# A minibinder against ribonuclease H

The starting design is a 63-residue minibinder that lays its first helix across ribonuclease H from Eubacteriales.

Target sequence: MGKVMLFTDGAARGNPDGPGGYGAVLQFTDSTGTLHEKELSAGYVRTTNNRMELMAAIAGLEALNRPCEVELYSDSKYLTDAFNQGWIDKWVENNWKRKTGPVKNIDLWERLLRAKNPHRVKFCWVKGHAGHPLNERCDKLATSAADGDNLLVDEGVTEGL

Starting binder: NREELVEEIKEVVMEIGEGKADVEIEFEDDTIRVRLTLPGDSDEELFKEVKDEVIEIVEEYLA

Structure prediction before any mutation:
């Protein structure tokens, strides 16, 4: 099983009343010791920061062609705590409901679970804006995509209200 | 139980805060202290929304 590092970041200018984007960088070192990289990004007309953090992870995992061991780096506690604190397991067991109402962003959580399923993924929280070059690259990819000309539609952003 | 309360508060704060909010929860006997943290001059509407949801969660726990 190949070992992959996945760096992610999301950005939003409103929540949800403004554009946003995600950035991701995949790194894989082959058997000869050669480093391979792939950059991923997209911008959206109207979205939220949490949705872009989820989309960065989804895009990175969906880009993998074979089962991998993945170390996923994110500054989003929304994303990383969901897996590391067991929120996901509880949500799935309870059909995406809490006492106070349905969990938000179910569409993307379900897509993320499907994208993750073939792989072994470790979710690693990192402090944002800590000067890591790959974190900075993902931030620039996300913000450039959000400010770009080819914005997509996030059809799920108004779900749940 | 207390662990479920803590986790539901954290989930909702992260959900509503959109990366701007954090929370610390402490128990002191029968008292719960919830500290919401937002960046500097945070949106007052966001703070109120988060606070109102946290209060609702706590009230349901104590009912």
């Amino acid at each position: 099983m190949g070992k992959v590092m996945l760096f992610t970041d999301g950005a939003a200018r409103g929540n949800p009343d403004g554009p946003g984007g995600y950035g991701a960088v995949l790194q894989f070192t082959d058997s000869t010791g050669t480093l391979h990289e792939k950059e991923l990004s997209a911008g959206y007309v109207r979205t939220t920061n949490n949705r872009m953090e989820l989309m960065a992870a989804i895009a990175g995992l969906e880009a993998l062609n074979r089962p991998c061991e993945v170390e996923l780096y994110s500054d989003s506690k929304y994303l990383t705590d969901a897996f590391n604190q067991g929120w996901i397991d509880k949500w799935v067991e309870n059909n995406w409901k809490r006492k106070t109402g349905p969990v938000k962003n179910i569409d993307l959580w379900e897509r993320l679970l499907r994208a993750k399923n073939p792989h072994r993924v470790k979710f690693c929280w990192v402090k944002g804006h800590a000067g890591h070059p790959l974190n900075e690259r993902c931030d620039k990819l996300a913000t450039s995509a959000a400010d770009g000309d080819n914005l997509l539609v996030d059809e799920g952003v108004t779900e749940g209200l | 139980n207390r662990e479920e309360l803590v986790e539901e508060i954290k989930e909702v704060v992260m959900e509503i805060g959109e990366g701007k909010a954090d929370v610390e929860i402490e128990f002191e006997d029968d008292t719960i202290r919830v500290r919401l943290t937002l960046p500097g001059d945070s949106d007052e509407e966001l703070f109120k929304e988060v606070k109102d949801e946290v209060i609702e969660i706590v009230e349901e726990y104590l009912a």

Along that helix, binder E7, K10 and E11 meet target W87, while M14 and E15 rest against target Y78. The binder's acidic side chains also reach target K77, K90 and R98, and its loop residue E18 sits by target N15, T48 and N50.

All structures here are computed, and each change in binding reflects a model's assessment of the predicted interface, not a measurement. Each step makes substitutions in the binder and is compared with the parent sequence, the best design so far.

## The acidic face of the first helix

Step 1 is E7M+V12T+E15D. E7 hydrogen-bonds to target W87, V12 grazes target R98, and E15 touches target N50, Y78, R98 and K104. The predicted effect is negative. T12 gains a hydrogen bond to R98, but M7 loses its bond to W87. The shorter D15 keeps the R98 salt bridge and gives up the backbone bond to N50, so lost anchoring may outweigh the gain.

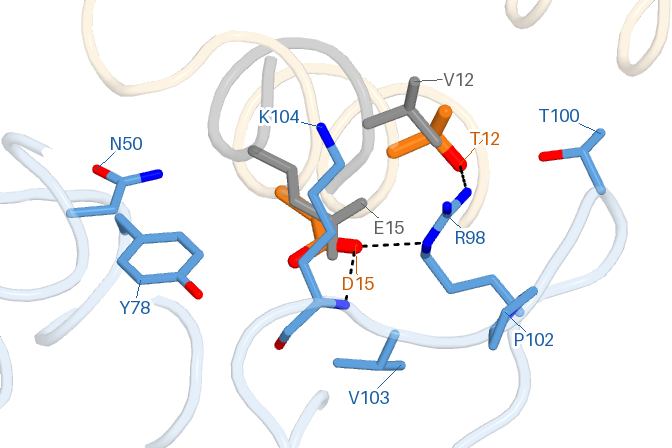
E15D and V12T near target Y78, R98 and K104, with old side chains gray, new ones orange and target residues blue. Only one of the repeated predictions is pictured each time, with dashes for its possible hydrogen bonds; the discussion ignores those that don't recur across predictions.

Step 2, E7M+E8K+E15Q+G19A, changes E7 and E15 again, along with E8, which hydrogen-bonds to target T100, and G19, which skims target N50. It ranks far worse, and the model cannot place the binder reliably. Removing three negative charges and adding a positive one probably suits this basic surface poorly.

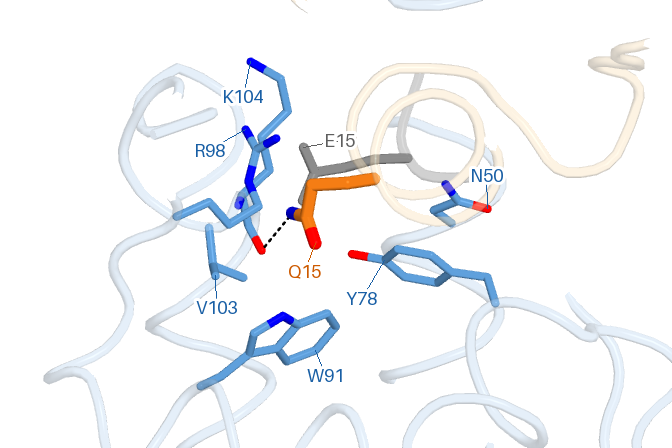
E15Q with target N50, Y78, R98 and K104.

In step 3, K10A+E15A trims the lysine lying against target W87 and the glutamate paired with target R98. This is expected to reduce affinity greatly. A10 hardly reaches W87, and A15 keeps N50 and Y78 but loses R98 and K104. Both losses may contribute.

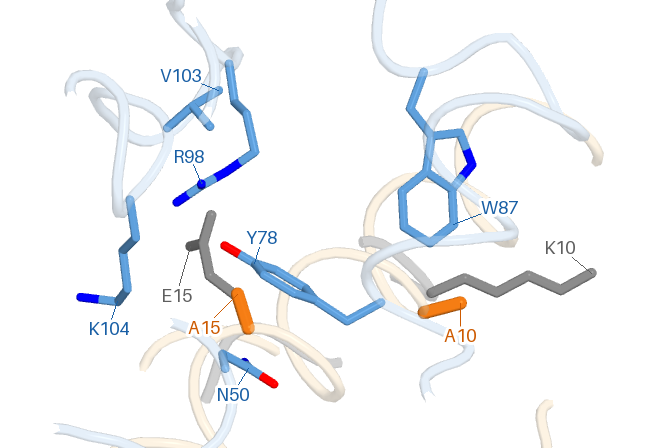
E15A and K10A with target Y78, W87, R98 and K104.

Step 4, E7D+E11D, shortens two glutamates at target W87, of which E11 also contacts target W91, K90 and R98. The pair is predicted to be strongly deleterious, leaving no dependable pose. Charge is unchanged, so reach or aspartate's weaker preference for helices may be responsible.

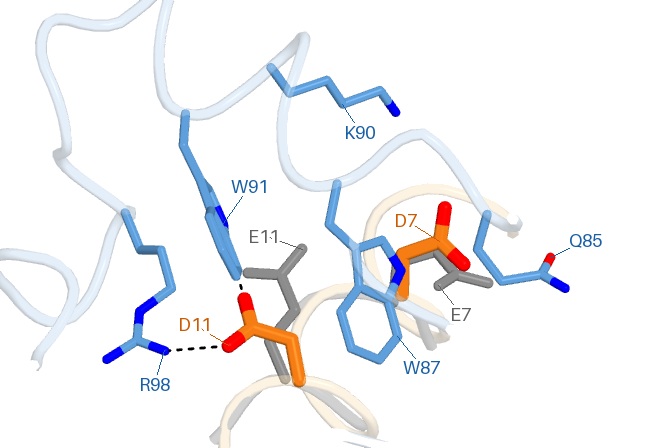
E11D and E7D with target W87, K90, W91 and R98.

## The aromatic patch and its borders

Step 5 is M14Y+E53K. M14 rests on target Y78 and bonds to target N50 through its backbone, while binder E53 has no lasting contact. The variant ranks far better and becomes the parent sequence. Y14 keeps those contacts and adds target K77 and W87, and K53 hydrogen-bonds to the backbone of target T100. The broad ring plausibly fills the aromatic patch more fully, though either substitution could supply the gain.

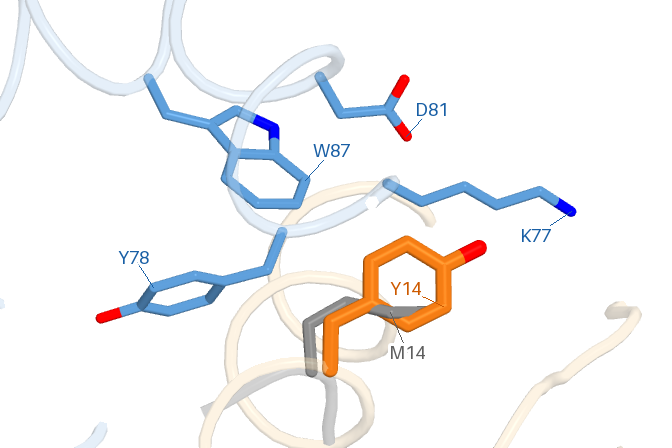
M14Y among target K77, Y78, D81 and W87.

Step 6, E11N+D22R+E49A, replaces the glutamate at the target's tryptophans, the aspartate paired with target K77, and binder E49, which makes no regular contact. The predicted effect is strongly negative. N11 retains only W87, losing W91 and R98, and R22 loses the K77 salt bridge. Weakening two separate anchors is a likely cause.

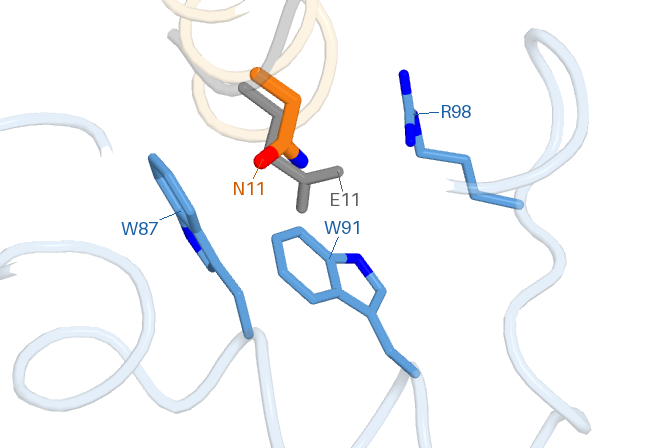
E11N beside target W87, W91 and R98.

Step 7 is K20R+I57L, where K20 brushes target N15 and I57 leans on target T100. It is predicted to be neutral, and the parent sequence stays. R20 has no persistent partner, and L57 adds target K99, apparently too peripheral a contact to matter much.

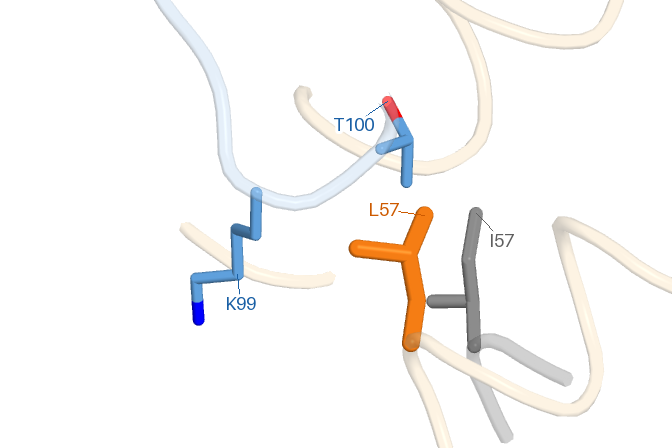
I57L beside target K99 and T100.

Step 8, E11P+E18T+G19A, alters E11 at the tryptophans, G19 at the interface's edge, and E18, which hydrogen-bonds to target T48 and the backbone of N49 and N50. It ranks far worse. P11 still touches both tryptophans but loses its polar bonds, and A19 gains contacts with target N50, E53 and S76. T18 loses all its hydrogen bonds, probably because threonine is too short.

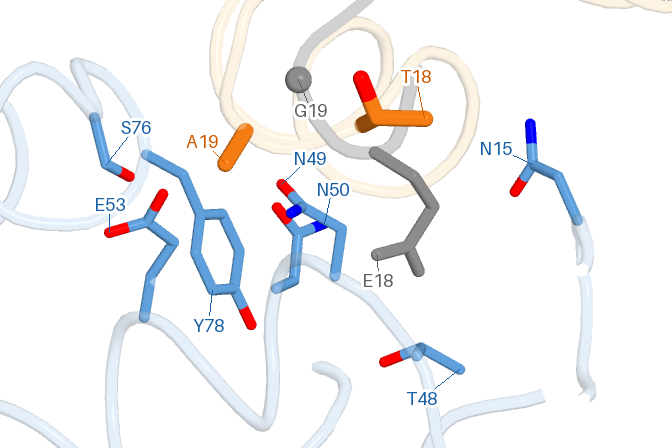
E18T and G19A near target N15, T48, N49 and N50.

Step 9, I57L+L62F, changes the isoleucine against target T100 and a leucine with no settled contact. The pair is predicted to be harmless but is not kept. L57 still touches T100 and F62 finds no partner, consistent with an almost unchanged interface.

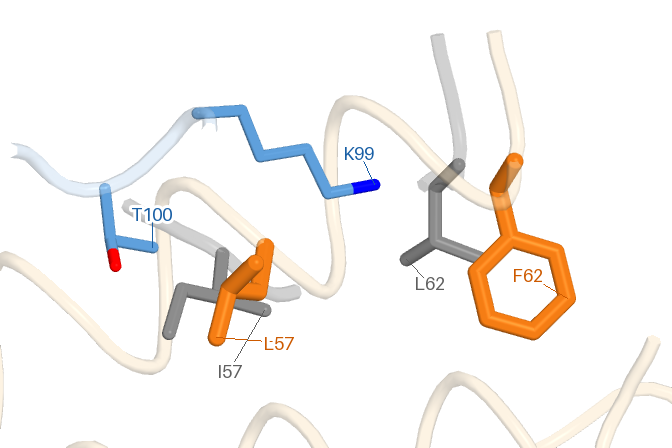
I57L and L62F, shown with target K99 and T100.

## Facing the target's basic loop and tryptophans

Step 10 is E7V+E8D+E15K+E49K. In this parent sequence, E7 touches target Q85 and W87, E8 pairs with target K99, E15 pairs with target R98, and E49 has no partner. Affinity is expected to fall sharply, and no reliable pose emerges. Repulsion between K15 and the target's R98 and K104 is one plausible cause.

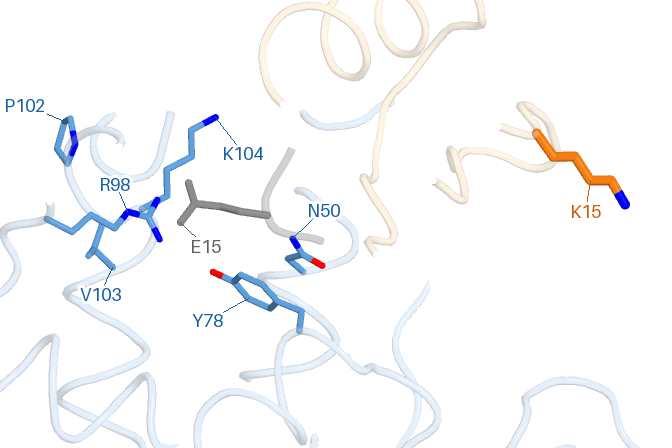
E15K, laid onto the earlier design's pose, near target R98 and K104.

Step 11, E7N+E15A, again replaces the glutamates bonded to target W87 and R98. It ranks worse. N7 preserves the W87 hydrogen bond, whereas A15 loses R98 and K104 as in step 3, which points tentatively to position 15.

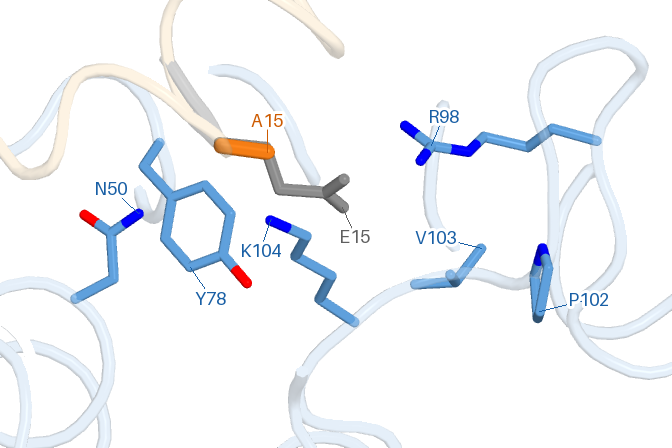
E15A with target N50, Y78, R98 and K104.

In step 12, E7L+E8Q removes the hydrogen bond donated by target W87 to E7 and the acid that pairs with target K99. The change is predicted to be harmful. L7 makes only glancing contacts, and Q8 lies against target T100 without a salt bridge. This end of the helix seems to benefit from its acids.

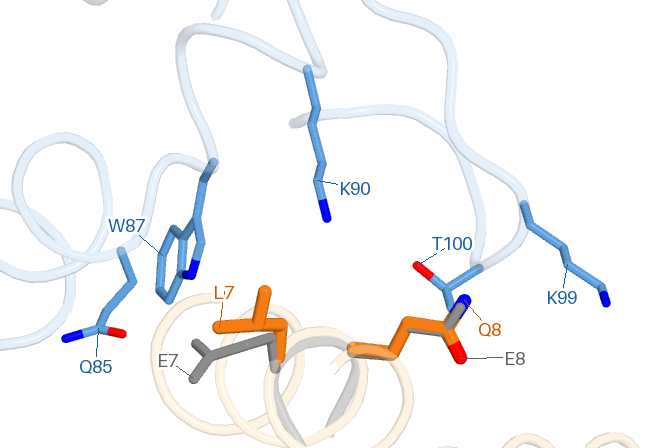
E7L and E8Q near target W87, K90, K99 and T100.

Step 13 is V6I+E11Q+D52K+E59K. Of these, only E11 steadily contacts the target, at W87, W91 and R98. The predicted effect is negligible, so nothing is carried forward. Q11 touches both tryptophans and hydrogen-bonds to W91 and R98, suggesting that position 11 can do without a charge.

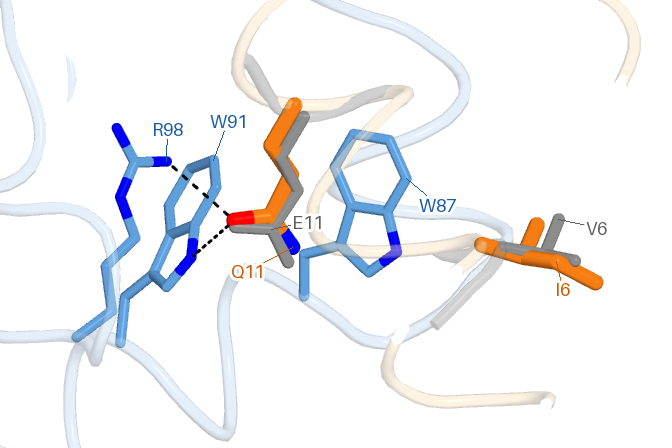
E11Q and V6I, shown with target W87, W91 and R98.

## The loop at N50 and the flanking helices

Step 14, E11D+E15K+E18A, changes the three glutamates that hold target W91, K104 and T48, respectively. It ranks far worse, with no trustworthy placement of the binder. Shortening one anchor, reversing the charge of another and truncating the third probably leaves too little to hold the helix.

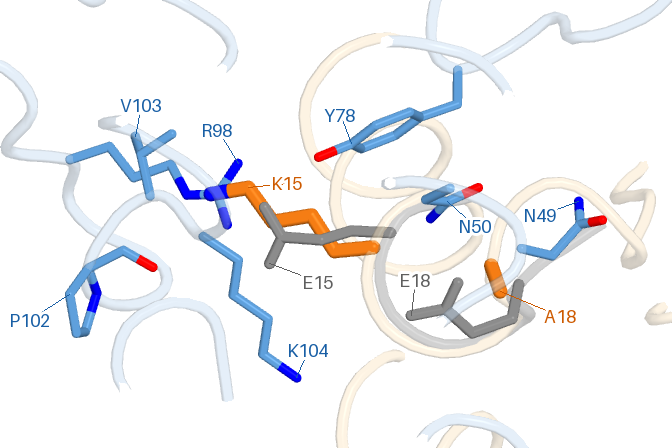
E15K and E18A, laid onto the earlier design's pose, near target N49, N50, R98 and K104.

Step 15 is E11P+E18Q+D43S+E59K. E11 sits at the target's tryptophans and E18 at target T48 to N50, while D43 and E59 lack stable contacts. The combination is expected to enhance affinity and becomes the parent sequence. P11 touches both tryptophans, and Q18 keeps the glutamate's bonds while adding others to N49 and N50. Its amide can both donate and accept hydrogen bonds, which may suit this polar site. Since P11 also appears in step 8, proline alone is unlikely to explain that loss.

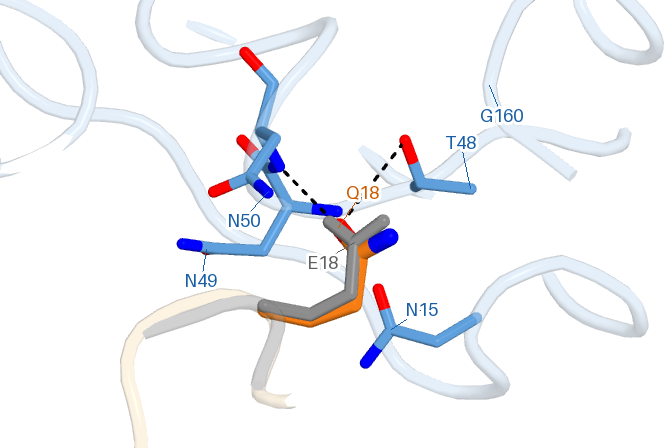
E18Q among target N15, T48, N49 and N50.

Step 16, K53R+I57F, enlarges two binder residues beside target T100, which K53 now only grazes and I57 rests against. The predicted effect is negative. R53 bonds to the T100 backbone and F57 adds target K99, so the contacts do not explain the decline.

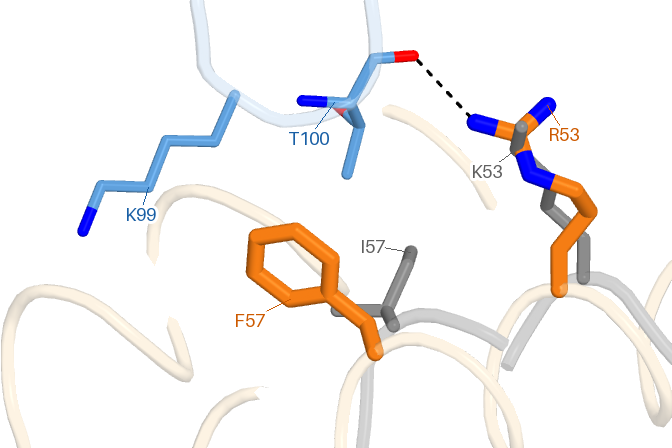
I57F and K53R beside target K99 and T100.

Step 17 is E8A+K10R+Y14F+Q18L. E8 hydrogen-bonds to target K99 and T100, K10 touches target W87, Y14 now hydrogen-bonds to target D81, and Q18 holds target T48 to N50. It ranks worse. R10 gains a salt bridge to D81, but A8 and F14 lose their side-chain hydrogen bonds, and L18 shifts to target N15 and P16. The combined loss of polar contacts is the likely cost.

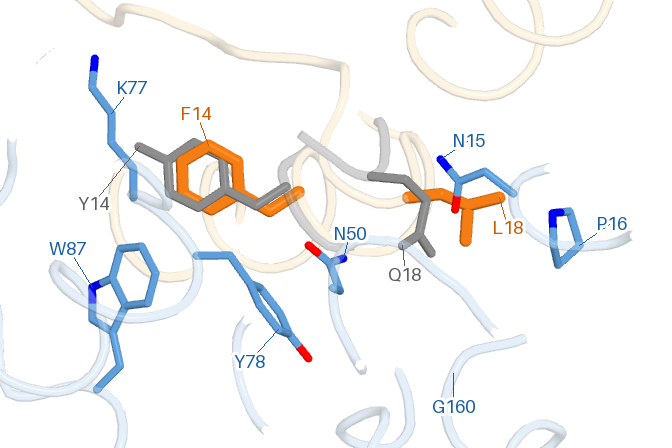
Q18L and Y14F with target N15, P16, N50, Y78 and W87.

Step 18, P11S+P39S+E56F, replaces the proline against target W87 and W91 and two residues without steady contacts. It is predicted to be beneficial and becomes the parent sequence. S11 keeps both tryptophans and hydrogen-bonds to target R98, F56 settles against target T100, and binder E15 regains its backbone bond to target N50. Removing a proline may also relax the helix, but no substitution is isolated.

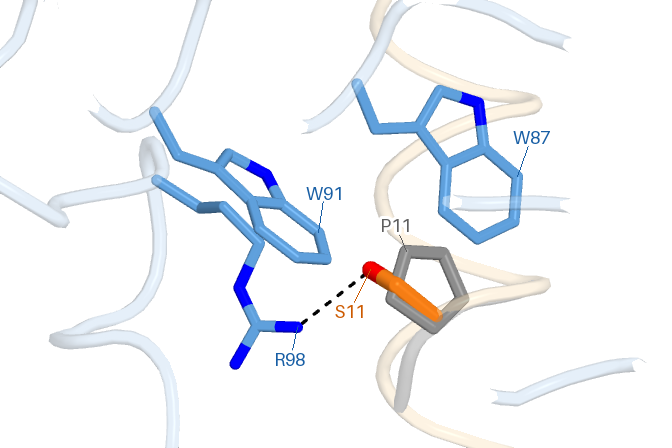
P11S beside target W87, W91 and R98.

Step 19, S11A+Q18T, removes the hydroxyl bonded to target R98 and shortens the glutamine at target T48 to N50. Affinity is expected to drop greatly. A11 loses W91 and R98, while T18 keeps only N15 and a backbone bond to N49. As in step 8, threonine appears to lack the reach, though A11 may share the blame.

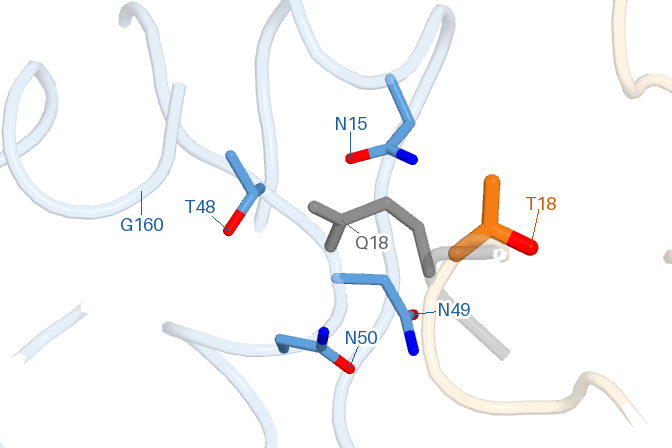
Q18T with target N15, T48, N49 and N50.

## The whole interface

The best design comes from step 18 and ranks far better than the start, with a confidently predicted interface. It carries E11S+M14Y+E18Q+P39S+D43S+E53K+E56F+E59K.

Final binder: NREELVEEIKSVVYEIGQGKADVEIEFEDDTIRVRLTLSGDSSEELFKEVKDKVIFIVKEYLA

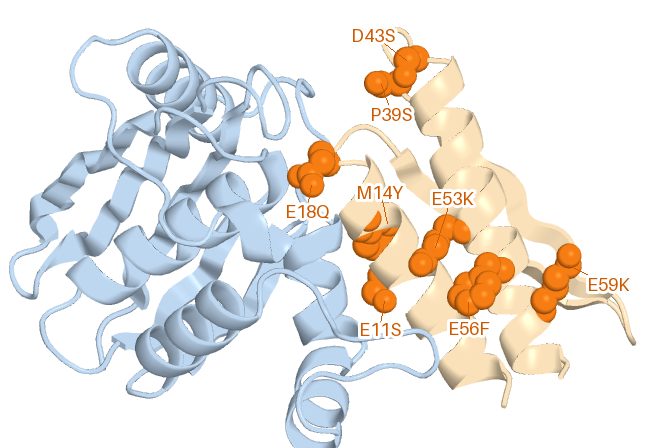
The final complex, with the target pale blue, the binder pale orange and side chains that differ from the start as orange spheres.

The predictions favor an interface carried by binder positions 11, 14, 15 and 18, although every substitution was made alongside others. Position 14 suits a tyrosine that spans target K77, Y78 and W87 and bonds to D81. Position 15 favors glutamate, which reaches target R98 and K104; every variant replacing it ranks lower. Position 18 suits a long polar side chain, glutamine or glutamate, bonded around target N49 and N50. Position 11 is more flexible, with serine, glutamine, glutamate and proline all touching both W87 and W91 in designs that hold up.

Around this core, the predictions favor keeping binder E7, E8 and D22 as acidic partners for the target's basic surface, and K10 against target W87. Extra contact with target T100 from the second helix gives mixed results. The changes to avoid are positive charge at 8, 15 or 22, short or nonpolar side chains at 18, and residues at 11 that lose touch with target W91.